# A nanobody against the Burkholderiaceae immunity protein Imm1

Target sequence, Imm1: MIEALKMQYFGGACEMHARQELEAALAQWSGVANDYWLSHGNAKFPALAVMANGPLATAHYFPDARHPGFISIGNVNGLDPEGTSTFFLTDTETTDVANYRVIPIEVAWEAAREFAECSRRPNCIEWIEL

Starting nanobody (VHH): QVQLVETGGGLVQAGGSLRLSCAASGNTSHIDMMGWYRQAPGKQRELVAAITMIMFTIYADSVQGRFTISRDNAKNAVYLQMNSLTPEDTAVYFCNALRVTRGGYPGSVDYWGQGTQVTVSS

Backbone model:
Amino acid sequence: MIEALKMQYFGGACEMHARQELEAALAQWSGVANDYWLSHGNAKFPALAVMANGPLATAHYFPDARHPGFISIGNVNGLDPEGTSTFFLTDTETTDVANYRVIPIEVAWEAAREFAECSRRPNCIEWIEL
Amino acid sequence: QVQLVETGGGLVQAGGSLRLSCAASGNTSHIDMMGWYRQAPGKQRELVAAITMIMFTIYADSVQGRFTISRDNAKNAVYLQMNSLTPEDTAVYFCNALRVTRGGYPGSVDYWGQGTQVTVSS
């Protein structure tokens, strides 16, 4: 990581200065729904957002403040592509996300690892641009 | 299909405020982004503000700091709080909803309201 990786989530934030700190944070993932926002240094952008709920996630990438972002595309076994999955906007507010935008949480964490190394849009995810 | 109905337009003096509302009805699941565009006489329609389903917002430079967009996903509604209005803000304001089709760009679908007039007098 060239600069400190910052992560904001419901109820807190942390800074990580080395790959090992990121891996420790990811190892503590409990499955409790949250919304993780990652960026580098003091910059707000580029940003990677991971909405997480148990084994499921949906990811957004924002290259700057003027772009509405890129959204993940996925095909999770057992999910109906025409259905939805629930994610949280705050610790109490939810939103329903189309299942074809949902990815396994492990893929979202691989995207976080890529983003930590260089602020570019992660290659491990197929994206649609808004 | 999605129908958008705007309310809250009108006449206001410079320096004043208005709040626009837009309610979406019909097949409103998976609306990826909602927003406001405006068109003044003799000008092209321009983006004013947009908000995504995860509450990420973007603003035109001309309104940054004066206008605030918000969204209520449960009501399928979007709001535009317009403060410190000037005559240059006079326009028809259109609500927009964007659904990006399965498989991504290009195939996205825009829905538009009929517009609401905002007139700012000096």

The site on Imm1 includes a largely hydrophobic pocket lined by W37, F45, M51, H60 and F62, a loop from D64 to P68, a helical turn bearing Y100 and R101, and the chain end from I128 to L130. The nanobody's CDR2 occupies the pocket, CDR3 lies along the helix and chain end, and CDR1 sits between them.

All structures and effects here come from computer prediction of the complex, and none is measured. Numbering runs sequentially along each chain, without an antibody scheme. Mutations are always in the nanobody, and each mutant is compared with the current lead, initially the starting design.

## The pocket and its neighbors

The first mutant combines I54M, F56Y and Y105P. Binder I54 contacts target W37, M51, H60 and F62; F56 contacts target F45, F62, A65 and P68; and Y105 rests on target E129 and L130. The mutant scores far below the lead. M54 keeps only M51 and H60, Y56 shifts toward target W37 and A49, and P105 has no stable partner. Binder V100 also loses its backbone hydrogen bond to target R101. Disturbed packing at both ends of the site probably contributes.

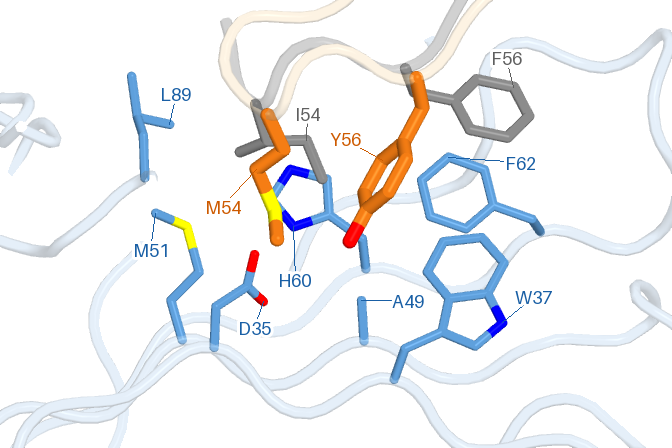
F56Y and I54M near target W37, M51, H60 and F62, with old side chains gray, new ones orange and target residues blue. In every panel, a dashed line is a polar contact in that particular model; the discussion ignores those that don't recur across predictions.

I54H and Y105W again alter the isoleucine in the pocket and the tyrosine on the target's chain end. Computed binding goes down. H54 hydrogen-bonds to target D35 and H60 but leaves F62, while W105 finds no steady contact. The polar bonds apparently do not repay the lost packing.

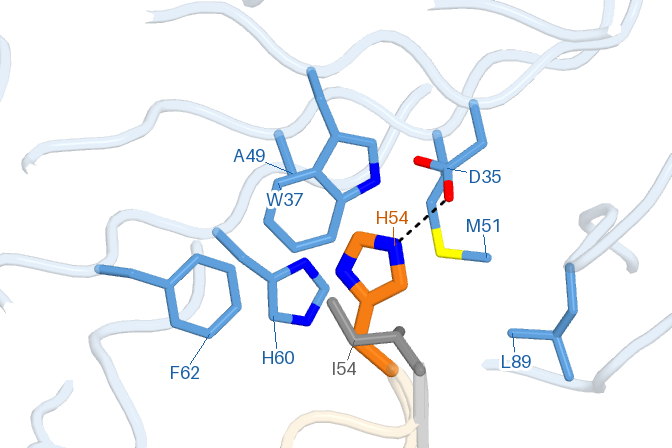
I54H among target D35, W37, M51, H60 and F62.

M53G, V100Y and G103D replace a methionine against target V97, a valine that bonds to target R101 and contacts I128 and L130, and a glycine grazing I128. The combination is predicted to be severely damaging. No reliable binding mode emerges, so contacts cannot explain the loss, though glycine necessarily removes the side chain that met V97.

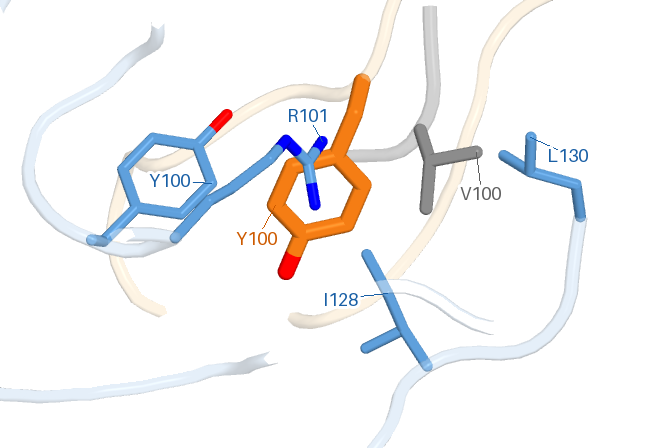
V100Y overlaid on the lead's pose, beside target Y100, R101, I128 and L130.

M33I, M53S and I58V change the residues touching target P68, V97 and R66, respectively. This mutant is predicted to bind much worse, and its placement is also uncertain. Both it and the previous mutant shrink position 53, which suggests a need for bulk there without proving one.

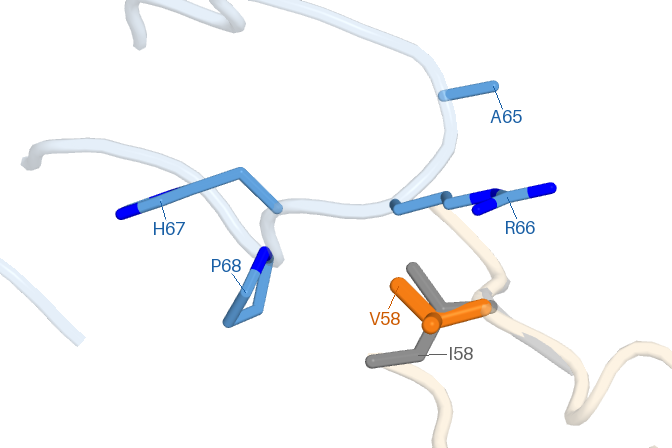
I58V overlaid on the lead's pose, beside target A65, R66, H67 and P68.

F56L, G104P and Y105T remove the rings against target F62 and L130 and stiffen a glycine that skims target I128. The modelled interaction gets far weaker. With no dependable pose, lost aromatic packing and a constrained CDR3 remain only possible causes.

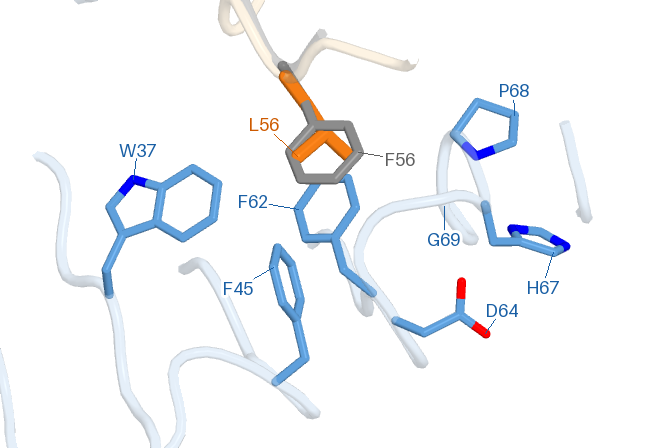
F56L overlaid on the lead's pose, near target F45, F62 and P68.

## The pocket rim and the target's chain end

M53F and Y105R replace the methionine on target V97 and the tyrosine on target E129 and L130. The pair scores above the lead and is carried forward. F53 reaches target H60, and R105 both contacts L130 and hydrogen-bonds to its backbone. Binder T52 gains L130, while V100 releases I128. The ring may fill the rim better, and arginine plausibly suits the acidic chain end, but their contributions cannot be separated.

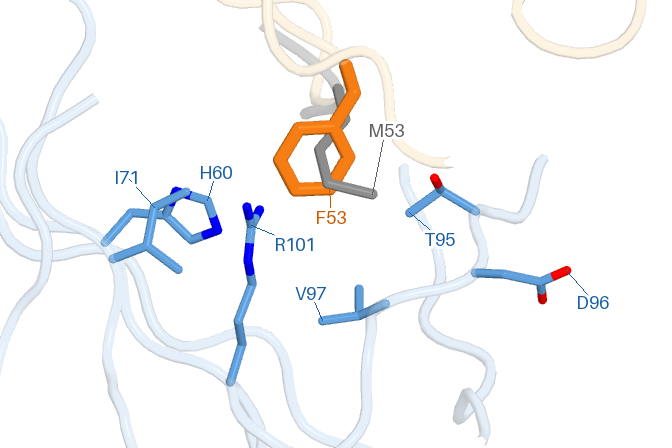
M53F near target H60, I71, T95 and V97.

T57P and T101G concern peripheral threonines, one brushing target A65 and the other target Y100 and I128. Computed binding goes up, and both mutations join the lead. Their contacts remain marginal and do not explain the gain. Proline may steady CDR2, or glycine may let CDR3 bend more comfortably.

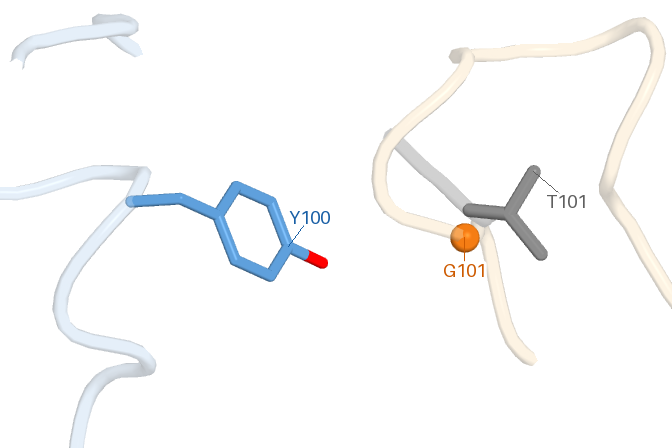
T101G beside target Y100.

M55R and D110Y replace a methionine on target L89 and an aspartate with no stable target contact. The changes are predicted to be tolerated, scoring about level with the lead, which is retained. R55 forms a salt bridge with target E93 but gives up L89, binder F53 loses target T95, and Y110 stays unengaged. Gains and losses may cancel.

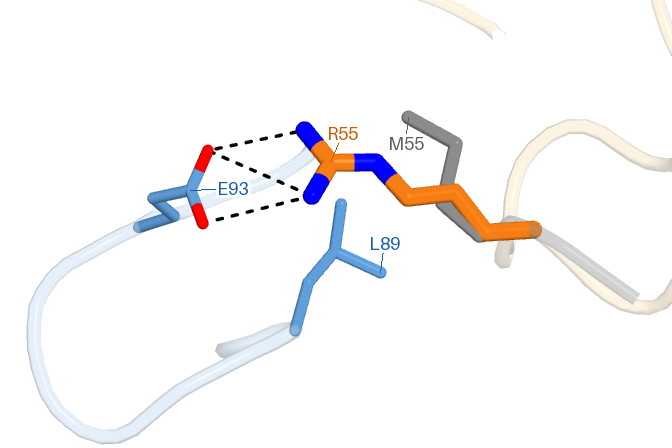
M55R beside target L89 and E93.

I54F, V100D and R105L alter the isoleucine now contacting target M51, H60, F62 and L89, along with the valine and arginine on target L130. The mutant is predicted to bind far worse. F54 reaches L130 but abandons M51 and L89, D100 trades L130 for a hydrogen bond to target Y100, and L105 disengages. Hydrophobicity alone seems insufficient in the pocket, though the weakened CDR3 grip could matter as much.

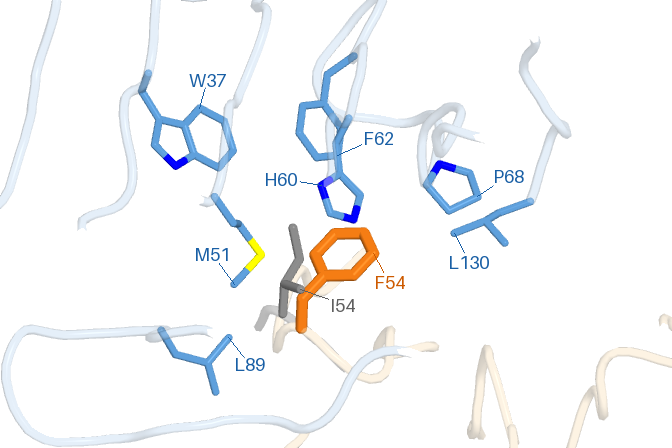
I54F among target M51, H60, F62, L89 and L130.

## CDR3 along the target helix

G101R and R102I move an arginine one place along CDR3. In the lead, G101 only grazes target Y100 and I128, whereas R102 lies on target Y100, bonds to the backbone of P81 and forms a salt bridge with E82. The modelled interaction gets weaker. The new arginine contacts target I73 and I128, but I102 loses both polar links and barely reaches Y100. Binder R105 also leaves L130. The charge probably needs to sit where it can reach E82.

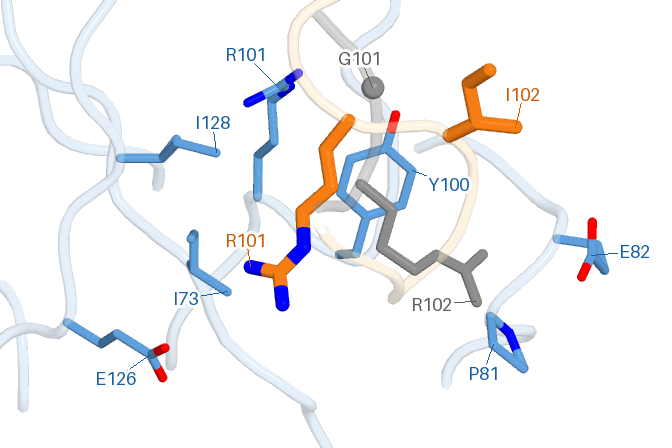
R102I and G101R near target I73, P81, E82, Y100 and I128.

M33I, V100W and R102L change the methionine on target P68, the valine on target L130 and that same arginine. The mutant scores far below the lead. I33 adds L130, and W100 moves to target I128 and bonds to the E129 backbone. L102 keeps target Y100 but loses P81 and E82, and binder R105 again detaches. Losing both arginine anchors is a likely cause, perhaps compounded by tryptophan's bulk.

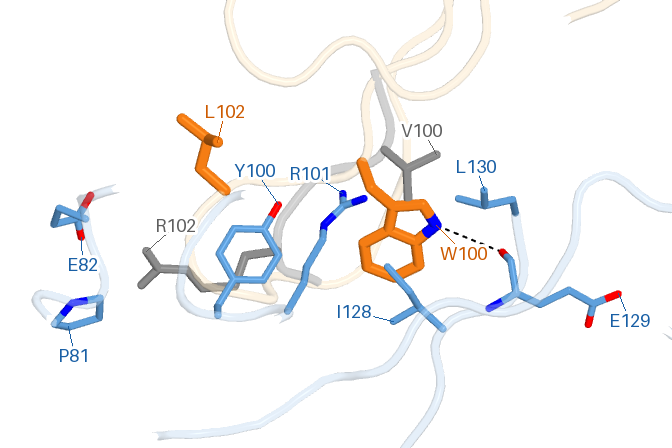
V100W and R102L near target E82, Y100, I128, E129 and L130.

## CDR2 and the surrounding loops

T52N and F56Y replace the threonine between target P68 and L130 and the phenylalanine against target F45, F62, A65 and P68. Computed binding goes down sharply. N52 and Y56 hydrogen-bond to the backbones of P68 and A65, respectively, but both stop packing against P68, and N52 loses L130. This surface appears to prefer close nonpolar contact to extra polar groups.

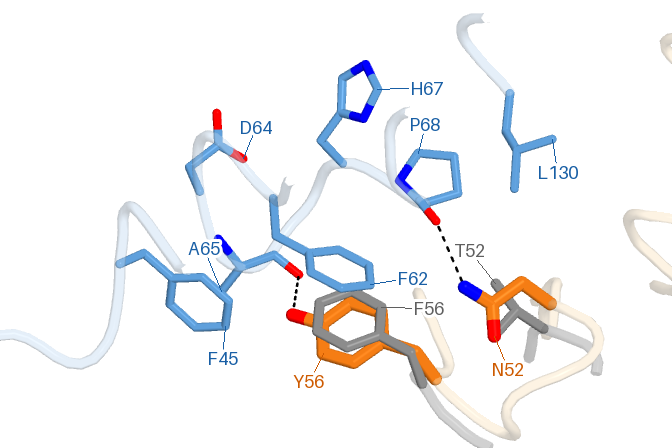
F56Y and T52N near target F45, F62, A65, P68 and L130.

T52S and I54R trim that threonine and put a charge in place of the isoleucine on target M51, H60, F62 and L89. Together they are predicted to be highly damaging. S52 loses its contacts. R54 forms a salt bridge with target D35 and a hydrogen bond with H60 but leaves F62 and L89. As with histidine, reaching D35 seems a poor exchange for hydrophobic fit.

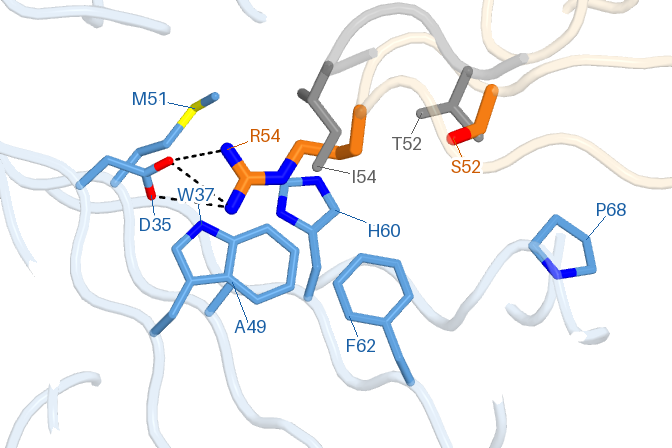
I54R and T52S near target D35, M51, H60, F62 and P68.

I58V and G101S modify the isoleucine on target R66 and P68 and the glycine skimming target Y100 and I128. Computed binding is essentially unchanged, so the lead stays. V58 keeps both partners and adds target H67, while S101 remains peripheral. Both positions seem to accept these modest changes, making I58V an unlikely main cause of its earlier mutant's loss.

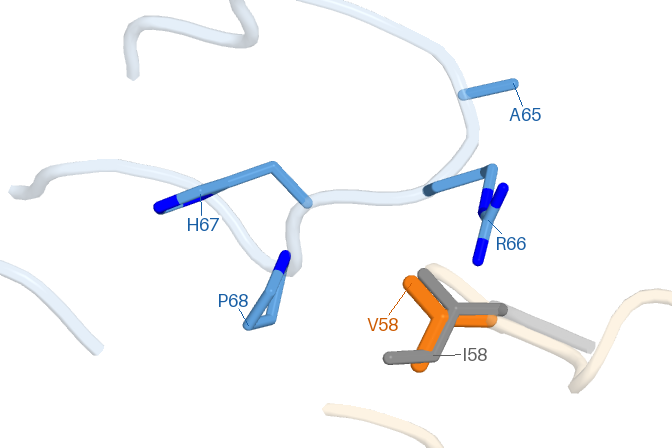
I58V against target A65, R66, H67 and P68.

M33I, M55R and G103T replace the methionines on target P68 and L89 and a glycine with no steady contact. The combination is predicted to be advantageous and becomes the lead. I33 spans P68 and L130, R55 now keeps L89 while pairing with target E93, and T103 just brushes I128. Binder G101 gains a backbone hydrogen bond to target R101 and F53 adds V97, though F56 loses P68. The added contacts plausibly explain the gain, but no mutation is isolated, and M33I and M55R both appeared earlier without an improvement.

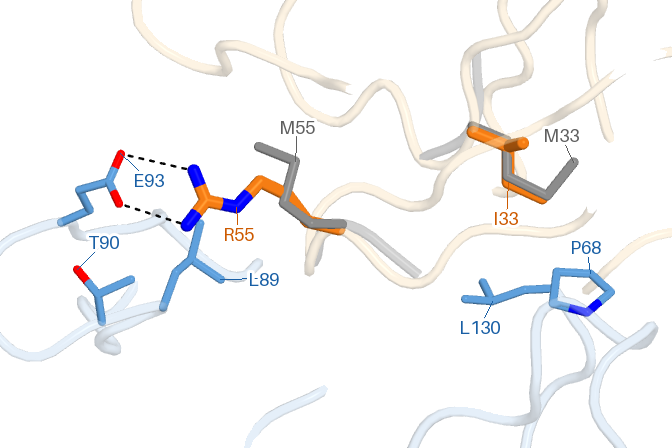
M55R and M33I near target P68, L89, E93 and L130.

## What Imm1 asks of a binder

The best design carries M33I, M53F, M55R, T57P, T101G, G103T and Y105R. It scores far above the start, with a confidently predicted interface.

Its sequence is: QVQLVETGGGLVQAGGSLRLSCAASGNTSHIDIMGWYRQAPGKQRELVAAITFIRFPIYADSVQGRFTISRDNAKNAVYLQMNSLTPEDTAVYFCNALRVGRTGRPGSVDYWGQGTQVTVSS

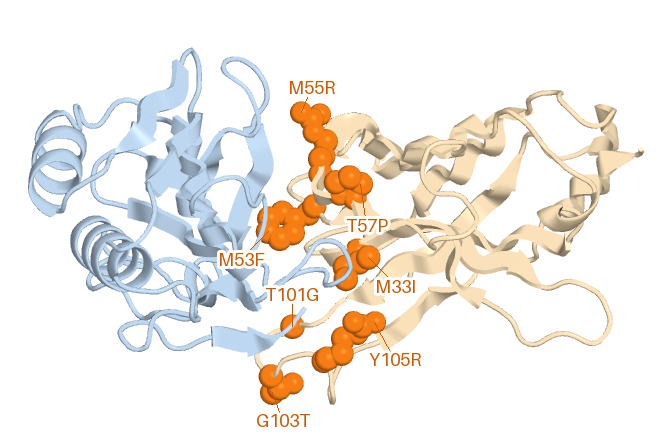
The whole final complex, with the target pale blue, the binder pale orange and side chains that differ from the start as orange spheres.

The predictions favor a hydrophobic CDR2 core, with binder I54 against target W37, M51, H60, F62 and L89, and binder F56 against target F45, F62 and A65. Every mutant that alters either scores lower, although each carries other changes. Bulky F53 covers target H60, I71, T95 and V97, while compact I33, T52 and V100 pack around target P68 and L130. Isoleucine or valine suits position 58.

Around that core, the predictions favor charged partners: binder D32 with target R101, D61 with target R66, R55 with target E93, R102 with target E82, and R105 at the backbone of target L130. The two aspartates are never varied, so their importance is untested. Glycine or serine fits binder position 101.

The predictions argue against shrinking position 53, putting polar groups at 54 or 56, changing T52 or V100 at the expense of packing, and replacing either CDR3 arginine with a hydrophobic residue. In these models, a new hydrogen bond or salt bridge tends to accompany a gain only when the nonpolar packing beside it survives.